# Designing an antibody against a bacterial plasmid stabilization protein

The target, a bacterial plasmid stabilization protein: MNFILSDEARDDLIDIQDYIALDSPRQAERVIDDIFTVFDKLAANPMIGHVREDLTSRPVRFFSVHSYLIIYNATSRPLSIVRILSGYRDIAVLLE

The starting antibody Fv, heavy and light chains: VH: QVQLQQSGPELVKPGASVKISCKASGYTSTLTYISWVKQRPGEGPEWIGRIVRYFGTTSSTGKFKDKATLTADKSSNTAYIHLSSLTSEDSAVYFCARDNSLIGDVYWGQGTTLTVSS VL: DIQMTQSPASLSASVGEAVTITCRLSENVGNRLAWYQQKQGKSPQLLVYRASNLFEGVPSRFSGSGSGTQFSLKINSLQPEDFGTYYCQHYNPSLHTFGGGTKLEIK

Folding the sequences together gives this model.
């Protein structure tokens, strides 16, 4: 209700859950629930994330949870979750 | 610790429709997959399909595409299977299971017996 | 569609023996294969996922092996509670398919 997920962000969440579950199904569930908790936090306070002009010129902000970056449009209402990506990936290429 | 509670047995006439529920209790992930499985007496399980509860997106086998509709209510942790145009071939036990695409069907409900009888 | 052949269809064994059940598939599925135990009148219970990973709480006398098109479930030192029906299952994001089952009976 307070946020929406792009199609890519939905796929990102599924990939994250499936990846972590290779090692620990329980940890996969915990990480996903933590990410959803952060979505609620960002919807309530959209400006707490950071701008990363070194990674993209898109009007998005970044917020970390575990080893993942939540990428969102802070000015959209409902809040728009654009991507959730591993911090070890080439974020600039994936956001082009 | 996860428990799946299914609605009670159903006795229905041919041509009717039925809706079976599956409610998760205990610790559950927000992004929960729920599978539905049919098992006729003396036969092995037959996977019908799955729903991603939070998103409401589904996949199902072609055999069940026109027979079964999967829905979910993310606020109540409940998934549903709607079975239509019932025949005696639909008499079976129907299970729900908490599903994961890398693990399989992890936690199972107790099953719901559907009897289609004239 | 993936065809799954589970063998043997039935098996008799004594407490303390070891048994092996096999599952053959018409296509390579990598390691996305699970094993389930089902007691009469009960729902199936997960034993093994990703071919060889024991699910939480499953006794170490169970082991899975294989990859691609051929997989095995081995039960070492059978216990009275191990008798029942065993199913293999291929799974992926769009489809789960169960094998035909192996009924394991006490000798």

The target site is mostly helical, spanning Arg10 to Phe36, with Phe3 and Leu5 contributed by a strand. It mixes hydrophobic side chains with acidic ones. Numbering is sequential along each chain, rather than by an antibody scheme.

Every structure and outcome here is computed, not measured in an assay. The starting antibody has no reliable predicted placement on the target.

1. With heavy-chain phenylalanine 55 to lysine, threonine 57 to histidine and arginine 98 to tyrosine, plus light-chain arginine 50 to isoleucine, predicted binding comes out weaker than for the starting design. Neither antibody is placed reliably, so contacts cannot explain the difference.

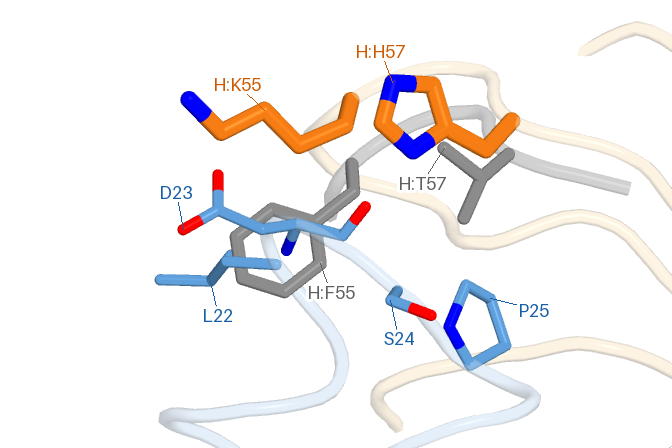
Heavy-chain Lys55 and His57 near target Leu22, Asp23, Ser24 and Pro25, with old side chains gray, new ones orange and target residues blue. Each close-up shows one of several predicted models, with close polar atoms joined by dashes; the text follows the consensus of the predictions, so the two can differ.

2. For heavy-chain phenylalanine 55 to tryptophan and serine 101 to histidine, the forecast is worse binding. The placement is still uncertain, and the starting design stays.

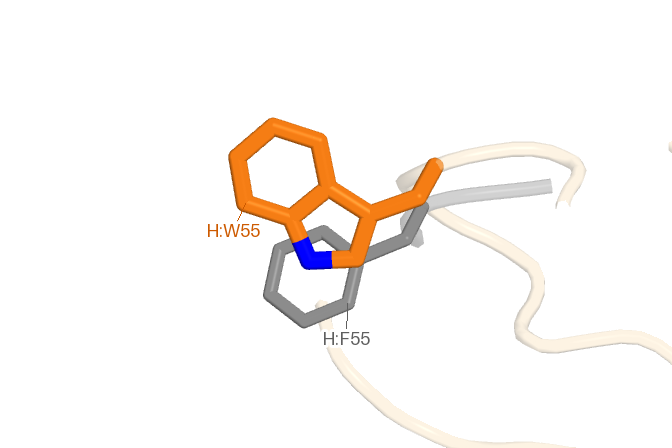
Heavy-chain phenylalanine 55 to tryptophan, with no target residue close enough to draw.

3. Heavy-chain leucine 102 to phenylalanine is predicted to enhance affinity. A defined pose appears, with this CDR-H3 ring resting against target Asp18 and Leu22. The broader hydrophobic surface plausibly helps seat the loop. This becomes the best design so far.

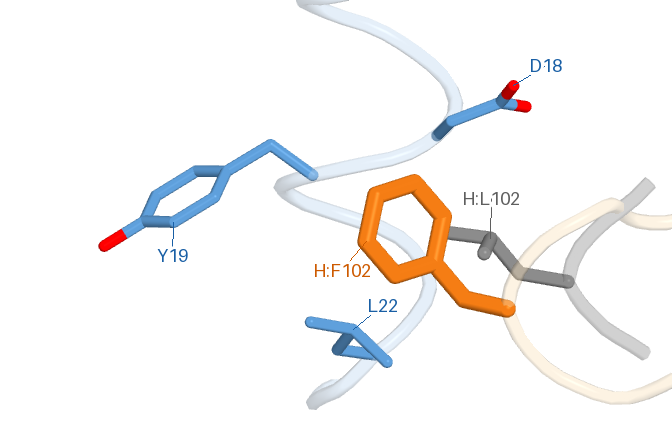
Heavy-chain leucine 102 to phenylalanine beside target Asp18, Tyr19 and Leu22.

4. The heavy-chain phenylalanine 55 to tyrosine variant shows far poorer predicted binding. Phe55, in CDR-H2, lies against target Leu5, Arg10 and Phe36, whereas the variant has no dependable pose. Only a hydroxyl is added, which may be hard to accommodate in this largely nonpolar spot. Phe55 stays.

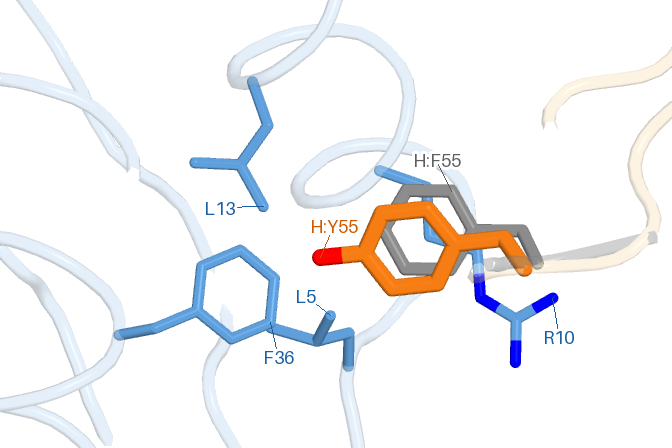
Heavy-chain phenylalanine 55 to tyrosine, overlaid on the earlier pose near target Leu5, Arg10, Leu13 and Phe36.

5. With heavy-chain threonine 30 to proline and phenylalanine 102 to valine, modelled binding comes out stronger. In CDR-H1, Pro30 gives up threonine's hydrogen bonds to target Asp33, keeps target Phe36 and adds target Ile32. Val102 meets target Ala21 and Leu22, and heavy-chain Ile103 now reaches target Pro25. Better nonpolar fit may outweigh the lost bonds, though neither substitution can be credited alone. Both carry forward.

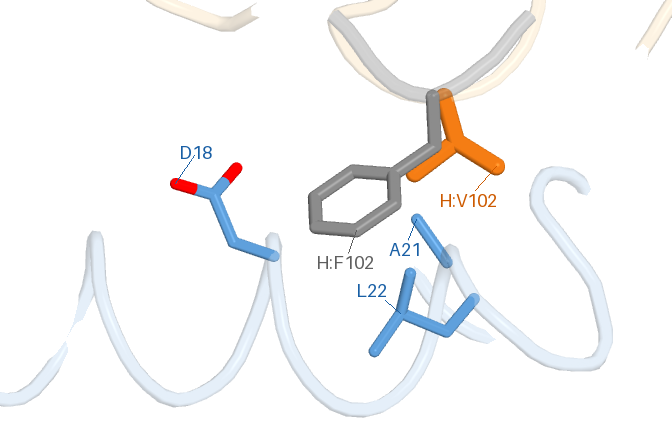
Heavy-chain phenylalanine 102 to valine beside target Asp18, Ala21 and Leu22.

6. Heavy-chain tyrosine 27 to histidine with leucine 31 to valine likely means worse binding. His27 preserves the hydrogen bond to target Asp33. Val31 keeps target Gln17 and Ile32 and picks up Phe36, but loses Leu13, perhaps because it is too short. Neither substitution is kept.

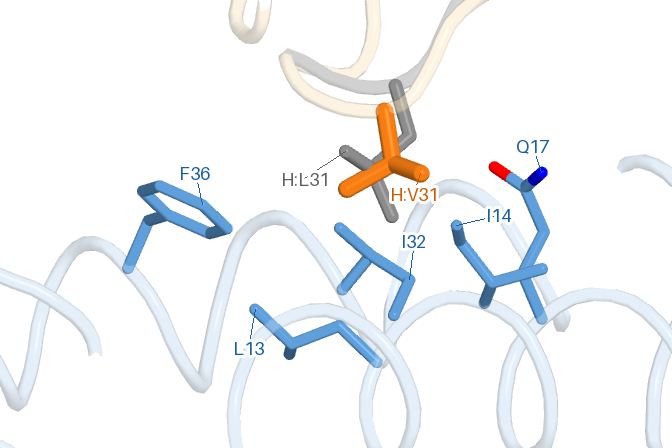
Heavy-chain leucine 31 to valine among target Leu13, Ile14, Gln17, Ile32 and Phe36.

7. Heavy-chain serine 29 to glycine with valine 102 to isoleucine is predicted to reduce affinity sharply. Ser29 touches target Glu29 and Val102 touches target Ala21 and Leu22, but the variant cannot be placed reliably. Glycine might loosen CDR-H1, or isoleucine might fit poorly; the step does not separate them.

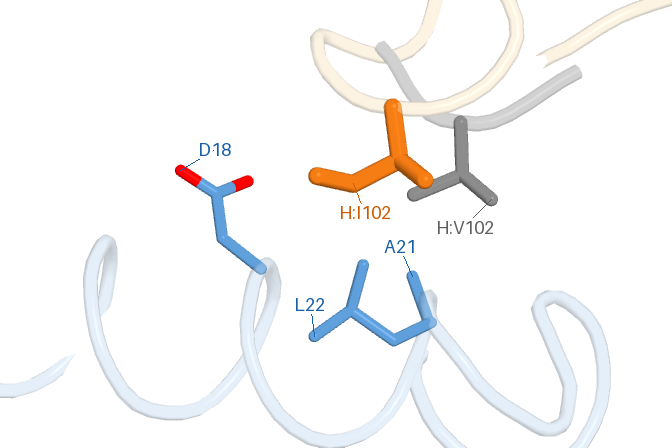
Heavy-chain valine 102 to isoleucine near target Asp18, Ala21 and Leu22.

8. The variant with heavy-chain proline 30 to lysine, leucine 31 to phenylalanine and valine 102 to arginine, plus light-chain glutamate 56 to arginine, shows far poorer computed binding. The pose becomes uncertain. Charges replace the nonpolar Pro30 and Val102, and light-chain Glu56, which forms a salt bridge with target Arg26, has its charge reversed. Any of the substitutions could contribute.

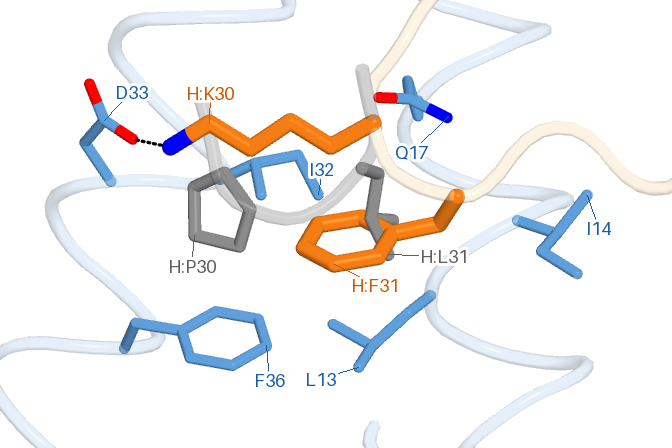
Heavy-chain Lys30 and Phe31 near target Leu13, Ile14, Gln17, Ile32, Asp33 and Phe36.

9. With heavy-chain leucine 31 to serine and tyrosine 33 to phenylalanine, predicted binding comes out much weaker, and no clear pose remains. Leu31 nestles against target Leu13, Gln17 and Ile32, while Tyr33 only grazes target Ile14, Gln17 and Asp18. Losing leucine's hydrophobic bulk is the likelier cause, though it is not isolated.

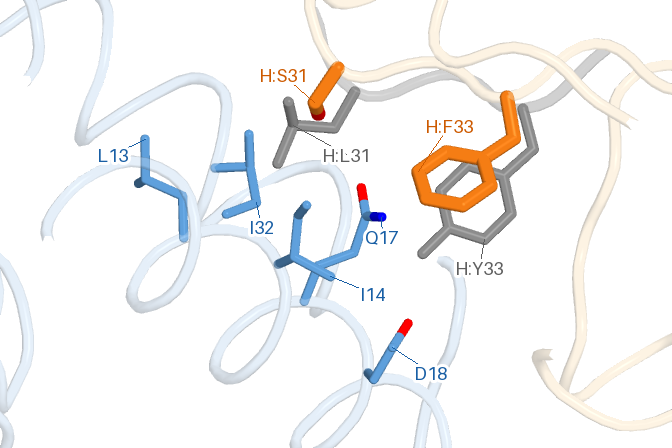
Heavy-chain Ser31 and Phe33, overlaid on the earlier pose near target Leu13, Ile14, Gln17, Asp18 and Ile32.

10. For heavy-chain valine 52 to isoleucine, asparagine 100 to serine and serine 101 to asparagine, plus light-chain proline 93 to arginine, the forecast is much better binding. Arg93, in CDR-L3, forms salt bridges with target Asp15 and Asp18, where proline made no lasting contact. Asn101 keeps serine's hydrogen bond to target Asp18 and also lies against it. Ile52 brushes target Ile14, while Ser100 gives up faint contacts with target Ala21 and Pro25. Light-chain Arg50 gains a hydrogen bond to the backbone of target Leu22. Charge pairing is an attractive explanation, but the credit belongs to the group, and all four carry forward.

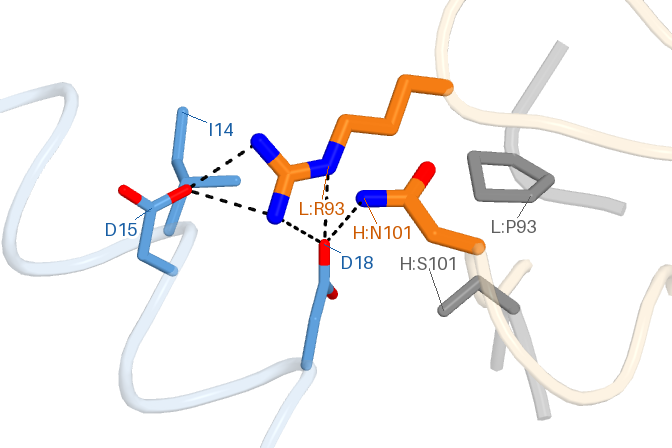
Heavy-chain Asn101 and light-chain Arg93 beside target Ile14, Asp15 and Asp18.

11. Heavy-chain valine 106 to glycine is predicted to leave affinity about the same. Neither residue has a persistent contact with the target, and a new contact between heavy-chain Tyr54 and target Met1 brings no evident benefit. Val106 stays.

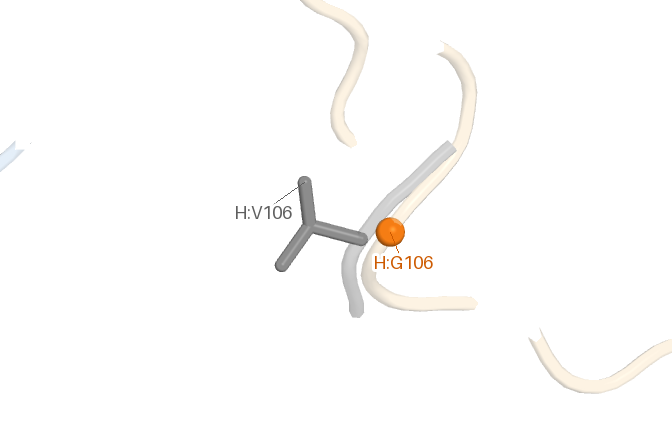
Heavy-chain valine 106 to glycine, with no target residue close enough to draw.

12. The heavy-chain leucine 31 to lysine variant shows far poorer modelled binding. Lysine still touches target Ile32 and Phe36 but loses Leu13 and Gln17, including the backbone hydrogen bond to Gln17. The pose shifts: heavy-chain Tyr27 and Ser29 lose contacts with target Asp33 and Glu29, respectively. Heavy-chain Tyr33 gains target Asp11 and Ile14, and heavy-chain Thr57 gains target Arg10, without making up the loss. This single substitution suggests that the hydrophobic patch tolerates a charge poorly.

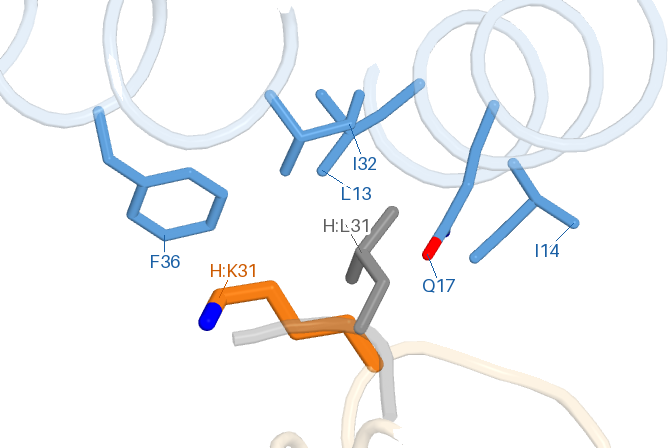
Heavy-chain leucine 31 to lysine among target Leu13, Ile14, Gln17, Ile32 and Phe36.

13. With heavy-chain valine 102 to proline, predicted binding comes out weaker than for the best design so far. Proline retains target Ala21 and Leu22 but loses Asp18, which valine now also touches. Its ring may constrain the loop unfavorably, and new contacts from heavy-chain Ile52 and Phe55 to target Ile14 do not compensate.

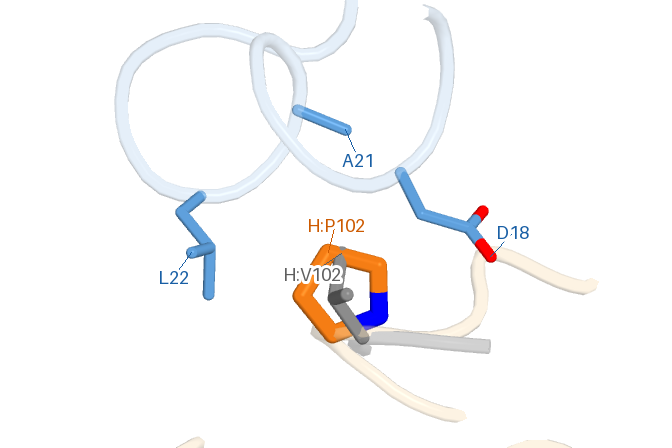
Heavy-chain valine 102 to proline beside target Asp18, Ala21 and Leu22.

14. Heavy-chain tyrosine 54 to tryptophan with valine 102 to arginine likely means much worse binding. Tyr54 leans on target Phe36, and Val102 on target Asp18, Ala21 and Leu22; the variant has no trustworthy placement. Arginine may suit this partly nonpolar surface poorly, but here, as in step 8, other changes accompany it.

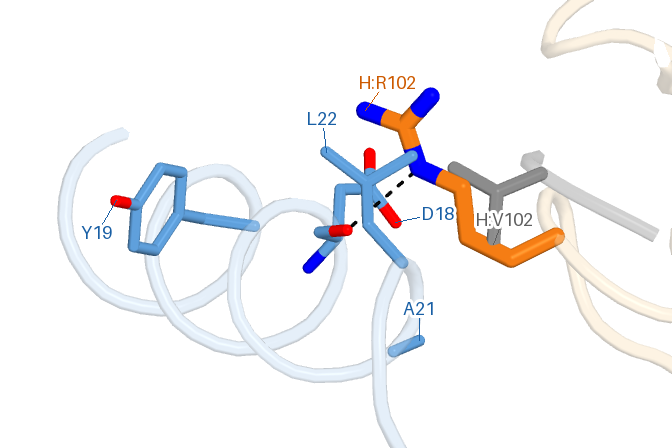
Heavy-chain valine 102 to arginine near target Asp18, Tyr19, Ala21 and Leu22.

15. Heavy-chain tyrosine 27 to tryptophan, serine 29 to histidine, leucine 31 to valine and phenylalanine 55 to tryptophan are together predicted to reduce affinity. Trp27 and His29 both lose hydrogen bonds to target Asp33, and Val31 again misses target Leu13. These losses apparently outweigh the gains: His29 bonds to target Gln17 and touches Ile32, and Trp55 reaches target Ile14.

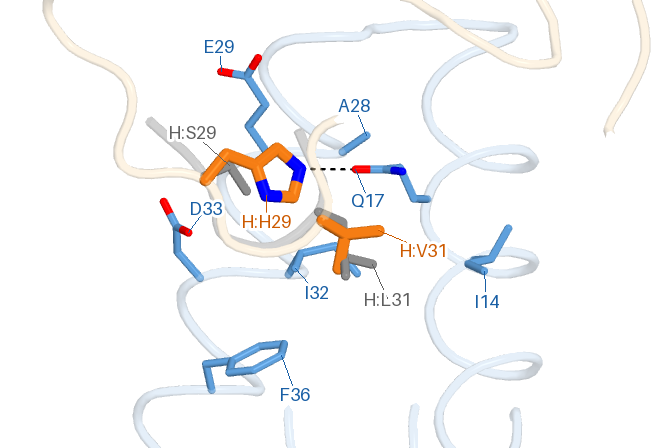
Heavy-chain His29 and Val31 near target Ile14, Gln17, Ala28, Glu29, Ile32, Asp33 and Phe36.

16. The variant with heavy-chain leucine 31 to lysine and tyrosine 33 to aspartate shows far poorer predicted binding, with no settled pose. Lys31 alone is already costly in step 12, so the effect of replacing Tyr33, which only skims target Ile14 and Gln17, is unclear.

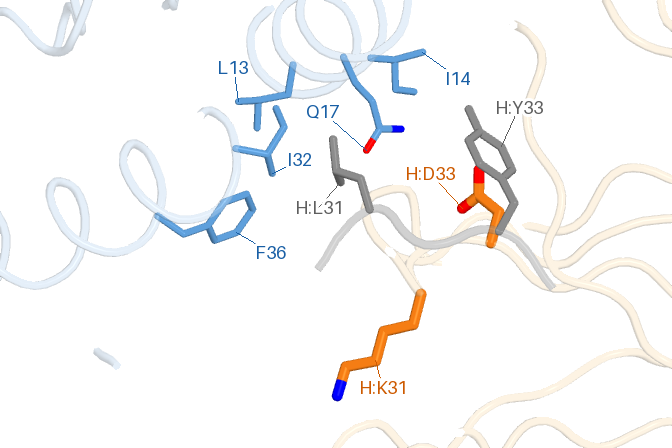
Heavy-chain Lys31 and Asp33, overlaid on the earlier pose near target Leu13, Ile14, Gln17, Ile32 and Phe36.

17. With heavy-chain proline 30 to tyrosine, tyrosine 33 to methionine, tyrosine 54 to valine and valine 102 to tryptophan, computed binding comes out much weaker. Pro30 and Tyr54 both rest on target Phe36, so that contact is reshaped along with CDR-H3. With the pose now uncertain, no single cause can be assigned.

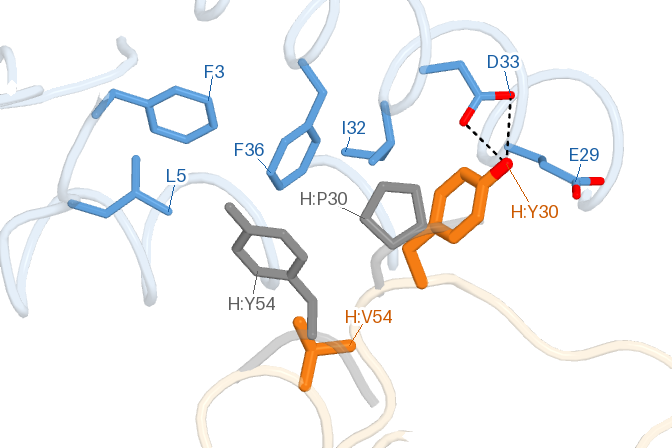
Heavy-chain Tyr30 and Val54 near target Phe3, Leu5, Glu29, Ile32, Asp33 and Phe36.

The best design overall comes from step 10. It carries heavy-chain Pro30, Ile52, Ser100, Asn101 and Val102, and light-chain Arg93. It is predicted to bind far better than the start, with moderate confidence in the modelled interface.

Its sequence: VH: QVQLQQSGPELVKPGASVKISCKASGYTSPLTYISWVKQRPGEGPEWIGRIIRYFGTTSSTGKFKDKATLTADKSSNTAYIHLSSLTSEDSAVYFCARDSNVIGDVYWGQGTTLTVSS VL: DIQMTQSPASLSASVGEAVTITCRLSENVGNRLAWYQQKQGKSPQLLVYRASNLFEGVPSRFSGSGSGTQFSLKINSLQPEDFGTYYCQHYNRSLHTFGGGTKLEIK

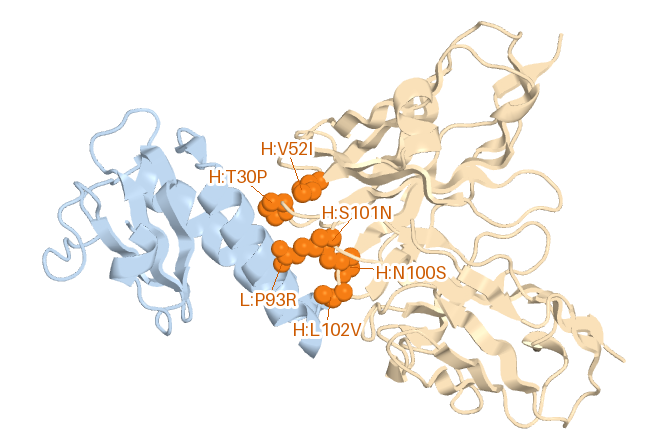
The final complex, with the target pale blue, the antibody pale orange and side chains that differ from the start as orange spheres.

What does this target want? The predictions favor close-fitting nonpolar side chains on its hydrophobic surfaces. Heavy-chain Leu31 lies against target Leu13, Ile32 and Phe36, with a backbone hydrogen bond to Gln17. Heavy-chain Pro30 and Tyr54 cover target Phe36, and heavy-chain Phe55 meets target Leu5 and Arg10. Heavy-chain Val102 and Ile103 cover target Ala21, Leu22 and Pro25.

At the acidic residues, the predictions favor positive charges and hydrogen-bond donors. Light-chain Arg93 pairs with target Asp15 and Asp18, supported by heavy-chain Asn101. Heavy-chain Arg98 pairs with target Glu29, and heavy-chain Tyr27 and Ser29 bond to target Asp33. Light-chain Arg50 adds a bond to the target backbone at Leu22.

The clearest things to avoid, each tested alone, are heavy-chain Lys31, Tyr55 and, less severely, Pro102. Smaller residues at heavy-chain 31, and arginine or tryptophan at heavy-chain 102, also fare poorly in the predictions, but only in combination with other substitutions, so those warnings are less certain.